The target is a halobacterial output domain-containing protein from Haloarculaceae, possibly a single domain of it. Its binding site spans several strands, neighbouring loops and a short helical stretch, mixing acidic and hydrophobic side chains.

Target sequence: MHVSRAVATIRDDPVPGEEIDLVFETDPDADLESVVTHLEAAGATIDRHLQFDDLLATVRHEDVEAVCHVRGVDAVQTADAIGIHPDEAEEDFEPAEEG

Starting antibody Fv: VH: EVQLVQSGAEVKKPGASVKVSCKASGYTLTDFDYHWVRQAPGQGLEWIGGIRPSRGLTKYRQKFQGRVTMTADTSTSTVYMELSSLRSEDTAVYYCARETHIGEGGKLLETLPVWGQGTLVTVSS VL: DVQVTQSPSSLSASVGDRVTITCRSSQSLLTEYGYNPLSWYLHKPGKAPQLLIYEASFRASGVPDRFSGSGSGTDFTLTISSLQPEDFATYYCMQILVDPLTFGQGTKVEIK

Predicted complex (target, then binder):
């Protein structure tokens, strides 16, 4: 499993009582329902299914370590980082609506 | 500026192939997923498939399975769609679109807010 | 496959009119997680489609307040409260719950 720098930072220094939104990229060969069950057992609350069988979930900081060991997950990153990626500053959409 | 710029119009004969390019600018190609959508004359919008460039994952609408190949070239920030065994009913404007997960307050939500200008492909004998 | 069907297929309206377009899905789009992955697009000839509404009811950035979306499950509505000259176009709903992604057949809004 690839763990983004932002997720690794939280895993290594969790703030008790805080939550984070994570995106899990699932293995295409894994059984998605099993991955969901295992993520939930590790402390994730699944919020939605995304394209390519990604999963958006809410996770307590103290549970981030456990979710990083779930089988059938290829990568994990923060949902906030997708909107503002660590190596890209321009993440807003809708350039055509500017009047 | 965030843009998707597509290759120019193509005229093809039945049985040929076409490869349409879609160049991303203003952001990192591999941070997003891309979709291809077409519109035949007098028809509505039809989804063809999608690609995740970071992983090389593809998914295709069943009617195109076996005729379509989607690829990405990260060095040129470009995604491609190749459609083979062209027929007259493949005449359409072909669009690429970027999937963005950003919603209100920065939360991840699925949508297609960024589209290329379209590429007319004409298939005629 | 999930089919989405729009009504009407076309309509004629005047500037200032209230316009309502419906979209019906062949199966519920309401996920067990409480959201509806249905969006609305505006499309003009020679232009790229333009996102208006996502998740049934949220306006995309820069979309005027006259556009609103509503509905859940199988029945969805796009409303234009006071039609403007730039709003004459074809409108599409799209579901992004289940592959293949599917669009409605379109609703053409024409000047009366």
């Amino acid at each position: 499993m690839h763990v983004s720098r932002a997720v690794a930072t939280i895993r290594d220094d969790p703030v008790p009582g805080e939550e984070i939104d994570l995106v899990f990229e699932t293995d295409p060969d894994a059984d998605l329902e099993s991955v969901v069950t295992h993520l939930e057992a590790a402390g994730a609350t699944i919020d939605r299914h995304l394209q390519f069988d990604d999963l958006l979930a809410t996770v307590r900081h103290e549970d981030v370590e456990a979710v990083c060991h779930v089988r059938g997950v290829d990568a994990v990153q923060t949902a906030d980082a997708i909107g503002i990626h660590p190596d890209e500053a321009e993440e807003d959409f809708e350039p055509a609506e500017e009047g | 500026e965030v843009q998707l710029v597509q290759s120019g119009a193509e005229v093809k004969k039945p049985g040929a192939s076409v490869k349409v390019s879609c160049k991303a600018s203003g952001y990192t190609l591999t941070d997003f997923d891309y979709h291809w959508v077409r519109q035949a004359p007098g028809q509505g919008l039809e989804w063809i498939g999608g690609i995740r460039p970071s992983r090389g994952l593809t998914k295709y609408r069943q009617k195109f399975q076996g005729r379509v190949t989607m690829t990405a070239d990260t060095s040129t920030s470009t995604v491609y769609m190749e459609l083979s065994s062209l027929r007259s009913e493949d005449t359409a404007v072909y669009y690429c679109a970027r999937e963005t997960h950003i919603g209100e307050g920065g939360k991840l939500l699925e949508t297609l807010p960024v589209w290329g200008q379209g590429t007319l492909v004409t298939v005629s004998s | 496959d999930v089919q989405v069907t729009q009504s009407p297929s076309s309509l004629s309206a005047s500037v200032g009119d209230r316009v309502t377009i419906t979209c019906r899905s062949s199966q519920s789009l309401l996920t067990e997680y409480g959201y509806n992955p249905l969006s609305w697009y505006l499309h003009k000839p020679g232009k790229a489609p333009q996102l208006l509404i996502y998740e049934a009811s949220f306006r995309a950035s820069g979309v005027p307040d006259r556009f609103s979306g509503s509905g859940s499950g199988t029945d969805f509505t796009l409303t234009i409260s006071s039609l403007q000259p730039e709003d004459f176009a074809t409108y599409y709903c799209m579901q992004i719950l289940v592959d293949p992604l599917t669009f409605g057949q379109g609703t053409k809004v024409e000047i009366k």

All structures here are computed rather than measured, so every effect on binding is a prediction. Binder residues carry H: (heavy) or L: (light) and are numbered sequentially along each chain; target residues have no prefix. Each variant is compared with the working design, the best so far.

## Variant 1: CDR-H2

How do H:Leu57→Ile and H:Lys59→Leu affect affinity?

Result: Predicted affinity decreases, so the start remains the working design. H:Ile57 still rests against Pro28 and Phe52. H:Leu59 also keeps Phe52, but its hydrocarbon side chain cannot replace lysine's hydrogen bond to Gln51, a plausible cause of the decline.

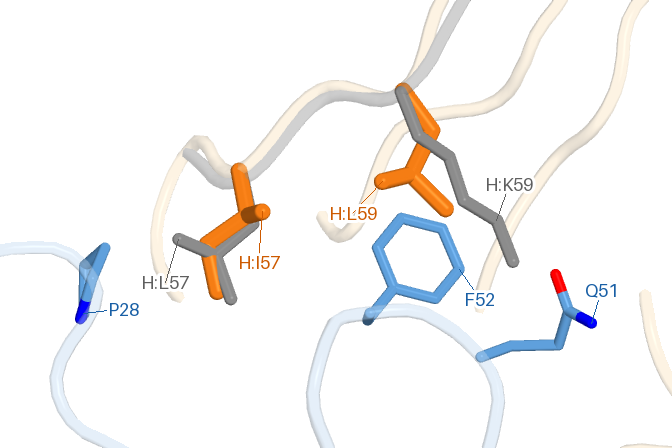
H:Leu57→Ile and H:Lys59→Leu near Pro28, Gln51 and Phe52, with the old binder overlaid on the new pose (old side chains gray, new orange, target blue). The close-ups each come from a single predicted structure, whose polar contacts are dashed; the text follows the consensus of the predictions, so the two can differ.

## Variant 2: CDR-H2

After H:Gly50→Asn, does the antibody bind more or less avidly?

Result: Apparently neither; modelled binding looks unchanged, and glycine stays. Glycine only grazes Phe52, whereas asparagine lies against it and hydrogen-bonds to Gln51. These added contacts bring no evident advantage.

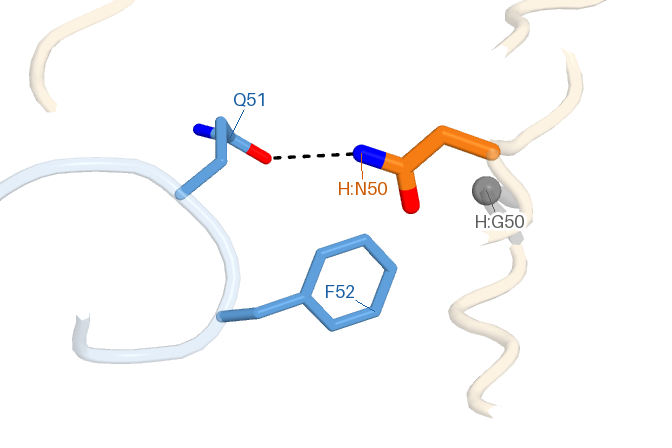
H:Gly50→Asn beside Gln51 and Phe52.

## Variant 3: CDR-L2 and CDR-L3

Are L:Ser61→Asn and L:Ile96→Leu expected to enhance or reduce affinity?

Result: They are expected to do neither and are dropped. L:Asn61 loses a faint contact with Phe93. L:Leu96 loses packing against Gln51 but keeps the hydrogen bond to it, which comes from the binder's backbone.

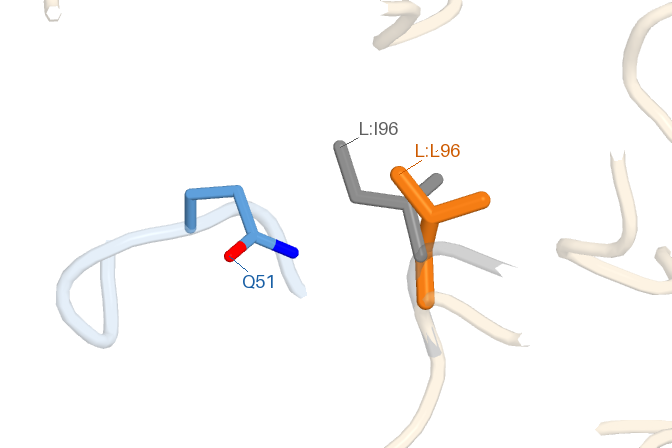
L:Ile96→Leu beside Gln51.

## Variant 4: CDR-H2, CDR-H3 and CDR-L1

What do H:Lys59→Val, H:Ile102→Tyr and L:Tyr35→Asn do to affinity?

Result: Predicted affinity falls sharply, and none is kept. Previously, H:Lys59 engaged Gln51 and Phe52, H:Ile102 brushed Glu91, and L:Tyr35 met Arg48 and the His49 backbone. The variant cannot be placed reliably, so its contacts offer no explanation.

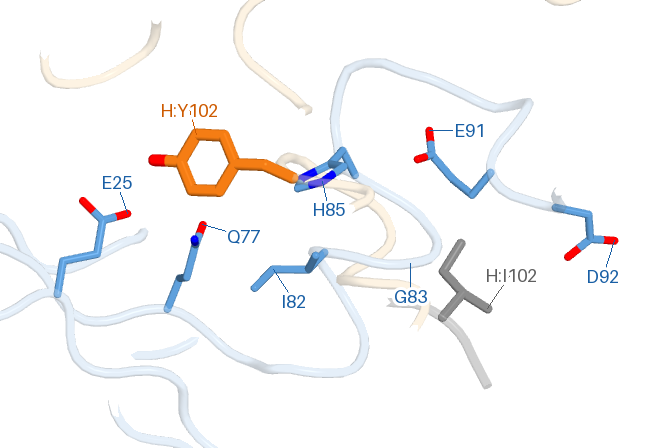
H:Ile102→Tyr overlaid on the earlier pose, near Ile82, His85 and Glu91.

## Variant 5: CDR-H1 and CDR-H2

After H:Thr28→Lys and H:Lys59→Tyr, is binding more or less avid?

Result: Much less avid, by prediction; both are discarded. H:Thr28 had no lasting contact, so suspicion falls on putting a bulky ring where lysine met Gln51 and Phe52. Without a trustworthy pose, that remains conjecture.

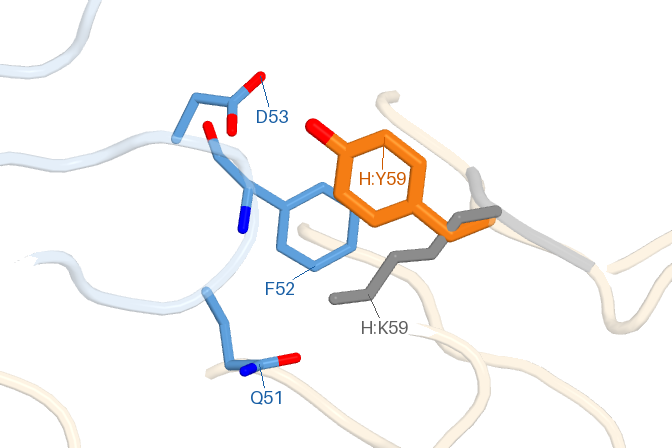
H:Lys59→Tyr overlaid on the earlier pose, near Gln51, Phe52 and Asp53.

## Variant 6: CDR-H1, CDR-H2 and CDR-L3

Should H:Phe32→Asn, H:Arg52→Val and L:Leu101→Gly enhance or reduce affinity?

Result: They are expected to reduce it greatly and are dropped. Valine cannot reproduce H:Arg52's salt bridges to Glu25 and Asp54. The other two positions had little target contact, though shrinking them could unsettle the antibody's loops. The new pose is too uncertain to tell.

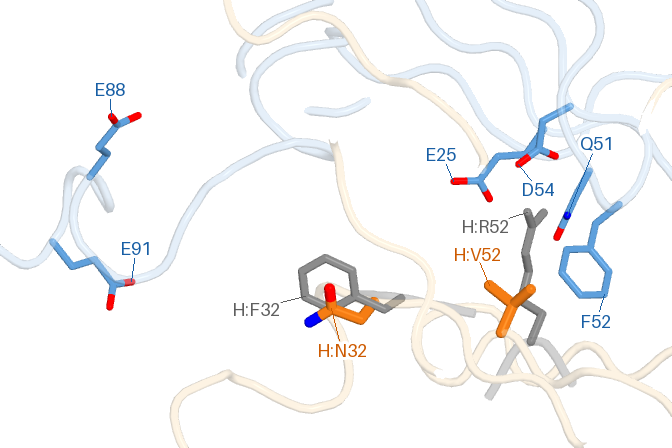
H:Arg52→Val and H:Phe32→Asn, with Glu25, Phe52, Asp54 and Glu88.

## Variant 7: CDR-H1 and CDR-L1

How does affinity respond to H:Gly26→Lys and L:Tyr35→Arg?

Result: No discernible effect is predicted, and neither is kept. H:Lys26 loses a marginal contact with Glu88. L:Arg35 gives up Arg48 and the His49 backbone, merely brushing His85. In the shifted pose, H:Glu104 reaches His2, Ser4 and Arg5, perhaps compensating.

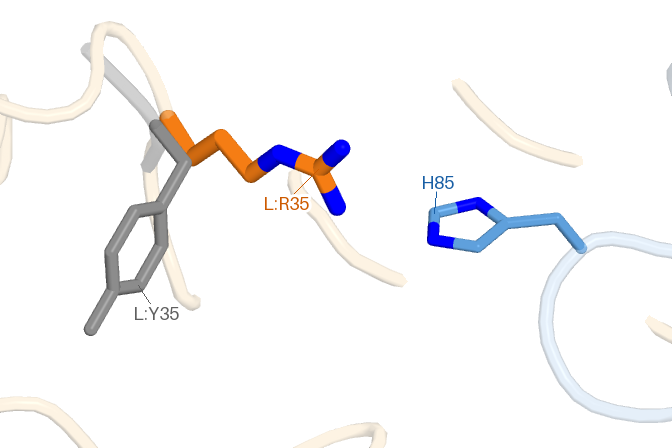
L:Tyr35→Arg near His85, with the old binder overlaid on the new pose.

## Variant 8: CDR-H1

Does H:Gly26→Ser make binding more or less avid?

Result: Computed binding looks unchanged, so the working design is still the start. Glycine only skims Glu88 and serine finds no stable partner, suggesting a peripheral position.

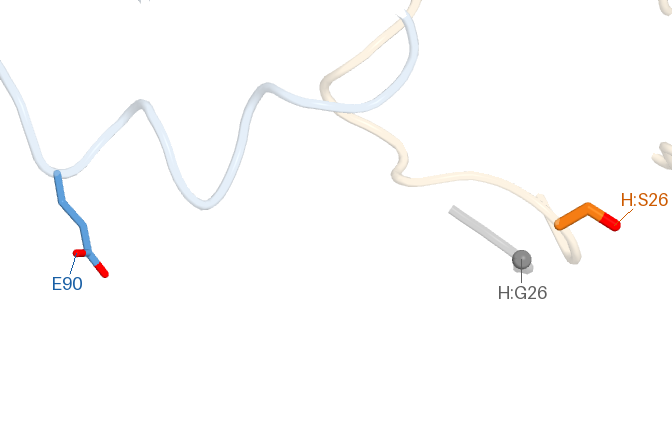
H:Gly26→Ser, shown with Glu90.

## Variant 9: CDR-H3

Are H:His101→Pro and H:Gly103→Ile likely to enhance or reduce affinity?

Result: They are expected to enhance it greatly, and both enter the working design. Before, histidine grazed Ile82 and glycine had no consistent partner. Now both positions form backbone hydrogen bonds with the Ile84 backbone, and H:Ile103 nestles against Asp80, Gly83 and His85. Neighbouring H:Thr100 and H:Ile102 gain contacts with Ile84 and Pro86, respectively. Backbone pairing reinforced by packing probably explains the gain, though neither substitution is tested alone.

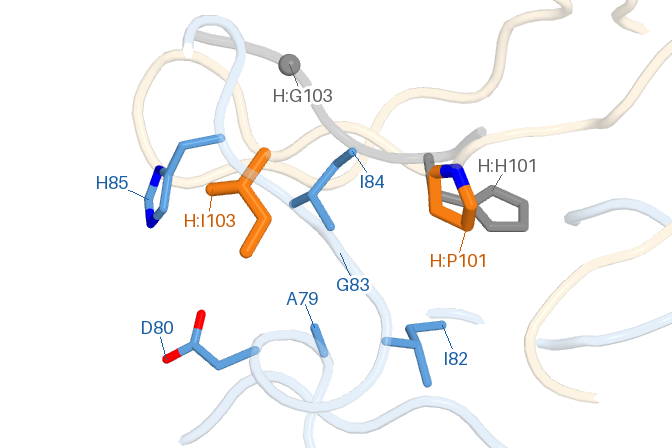
H:Gly103→Ile and H:His101→Pro near Asp80, Gly83, Ile84 and His85, with the old binder overlaid on the new pose.

## Variant 10: CDR-H3

What effect do H:Glu99→Leu, H:Pro101→His and H:Pro113→Asp have on affinity?

Result: Predicted affinity increases, and all three are carried forward. H:Leu99 meets Gln51 as glutamate did, possibly avoiding the cost of burying a charge. The restored H:His101 trades backbone pairing for packing against Ile84, so proline appears dispensable. H:Asp113 loses contact with Glu91, while L:Asp99 gains a hydrogen bond to Gln51. Individual contributions cannot be separated.

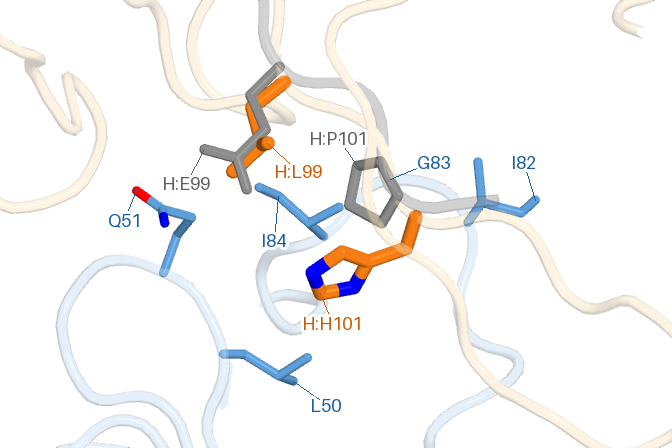
H:Pro101→His and H:Glu99→Leu near Leu50, Gln51, Ile82 and Ile84.

## Variant 11: CDR-H3 and CDR-L3

After H:Ile103→Tyr and L:Leu101→Ser, does the antibody bind more or less avidly?

Result: Apparently neither; predicted binding holds level, and neither is adopted. Tyrosine keeps isoleucine's Asp80 contact, touches Ala79 and Gly83, and hydrogen-bonds to Asp21 and the Ile84 backbone. L:Ser101 loses a slight Gln51 contact. The site seems to accommodate a ring at H:103 without clear benefit.

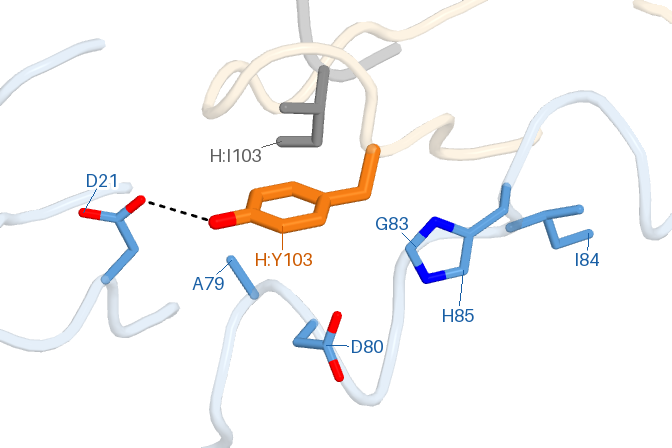
H:Ile103→Tyr near Asp21, Ala79, Asp80, Gly83 and Ile84.

## Variant 12: CDR-H2 and CDR-H3

Should H:Arg52→Tyr, H:Leu108→Lys and H:Leu109→Lys enhance or reduce affinity?

Result: A large reduction is expected, and all are discarded. H:Tyr52 keeps Phe52 but replaces salt bridges to Glu25 and Asp54 with a hydrogen bond to Asp54. H:Lys108 retains Leu56 but loses Leu50, Ala79 and a backbone hydrogen bond to Arg48. H:109 only grazes Arg48 either way. Lost charge pairing and a new charge on a hydrophobic patch may both contribute.

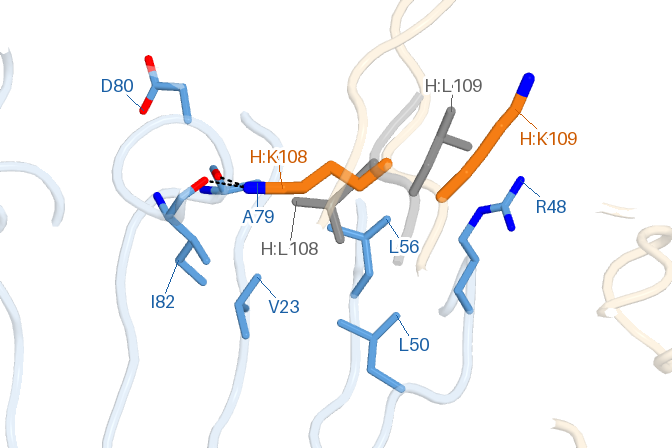
H:Leu108→Lys and H:Leu109→Lys near Arg48, Leu50, Leu56 and Ala79.

## Variant 13: CDR-H2

How does H:Arg52→Lys affect affinity?

Result: Predicted affinity increases, and lysine joins the working design. It keeps Phe52 and the Asp54 salt bridge while releasing Glu25 and His85. Nearby H:Arg55 gains packing against Glu25, a hydrogen bond to the Thr26 backbone and a renewed salt bridge to Asp74. The slimmer cation may let this neighbour settle better.

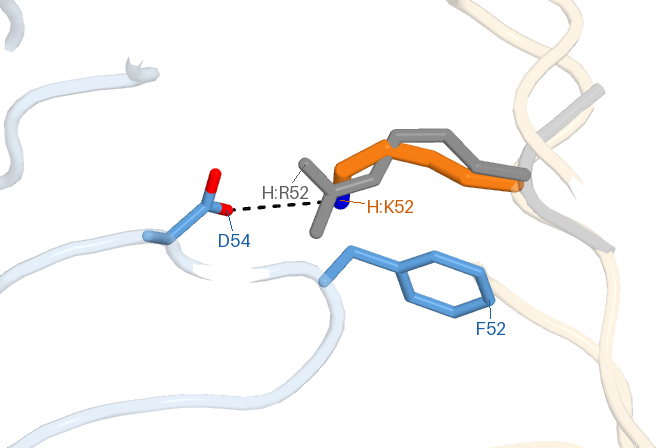
H:Arg52→Lys near Phe52 and Asp54, with the old binder overlaid on the new pose.

## Variant 14: CDR-H3

After H:Arg98→Tyr and H:Glu104→Trp, is binding more or less avid?

Result: Less avid, the modelling suggests, so both are dropped. H:98 has no persistent target contact in either form, and H:104 meets Pro86 in both. The cost may be indirect: the pose shifts, H:Phe32 leaves Ile84, and H:His35 loses its hydrogen bond to Gln51.

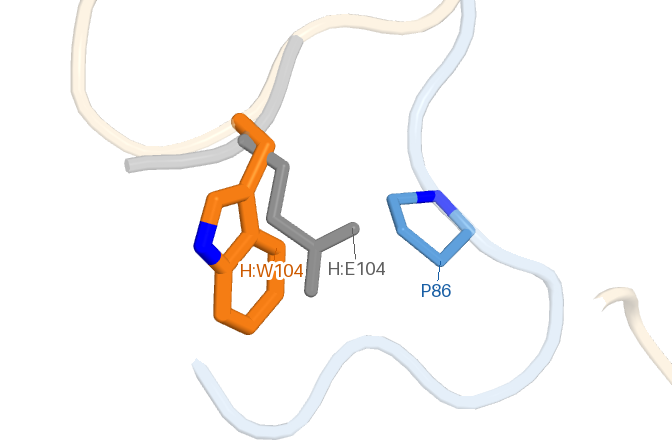
H:Glu104→Trp beside Pro86.

## Variant 15: CDR-H2

Is H:Leu57→Asn expected to enhance or reduce affinity?

Result: It is expected to do neither, and leucine stays. Packing against Pro28 and Phe52 fades to glancing contact, and H:Arg55 loses its bond to Thr26. These interactions therefore seem to contribute little.

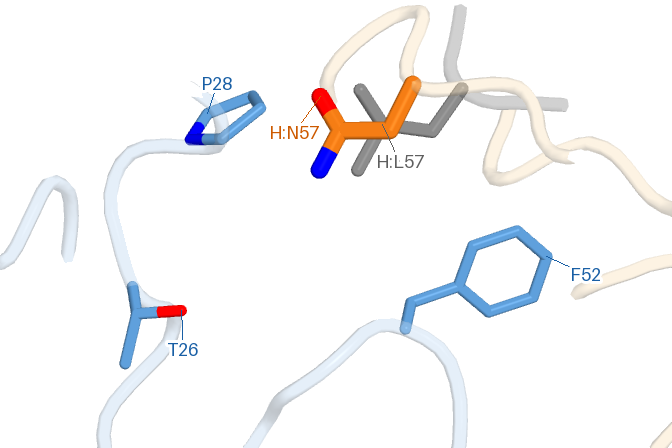
H:Leu57→Asn near Thr26, Pro28 and Phe52.

## The best design

Variant 13 ranks highest, with far better predicted binding than the start. It carries H:Arg52→Lys, H:Glu99→Leu, H:Gly103→Ile and H:Pro113→Asp.

Final sequence: VH: EVQLVQSGAEVKKPGASVKVSCKASGYTLTDFDYHWVRQAPGQGLEWIGGIKPSRGLTKYRQKFQGRVTMTADTSTSTVYMELSSLRSEDTAVYYCARLTHIIEGGKLLETLDVWGQGTLVTVSS VL: DVQVTQSPSSLSASVGDRVTITCRSSQSLLTEYGYNPLSWYLHKPGKAPQLLIYEASFRASGVPDRFSGSGSGTDFTLTISSLQPEDFATYYCMQILVDPLTFGQGTKVEIK

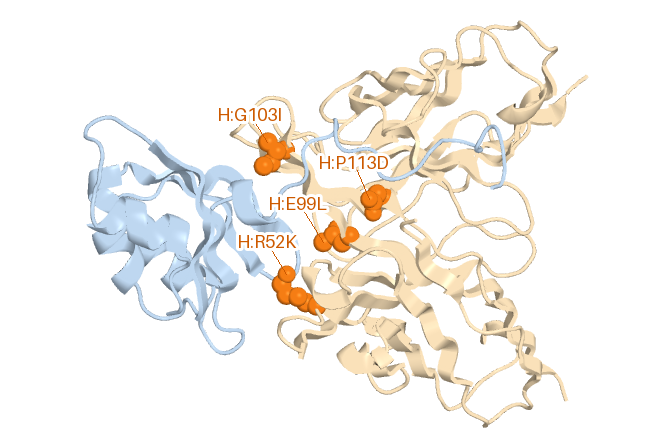
The final complex, with the target pale blue, the binder pale orange and side chains differing from the start as orange spheres.

## What this target wants

The predictions favor a CDR-H3 whose backbone pairs with Ile84 through H:101 and H:103, with a substantial side chain, isoleucine or tyrosine, at H:103. The best design also places leucine at H:99 against Gln51 and at H:108 against Leu56 and Ile82.

In CDR-H2, they favor positive charges facing Glu25, Asp54 and Asp74: lysine over arginine at H:52, alongside H:Arg55. Gln51 and Phe52 form a hub, engaged by hydrogen bonds from H:His35, H:Lys59 and H:Glu110 and by surrounding packing. The light chain adds CDR-L1 tyrosines near Asp47 and Arg48, and framework contacts around Phe93.

H:26 and H:57 appear tolerant. Avoid neutral replacements at H:52 or H:59 and lysine at H:108, remembering that these were tested only alongside other substitutions.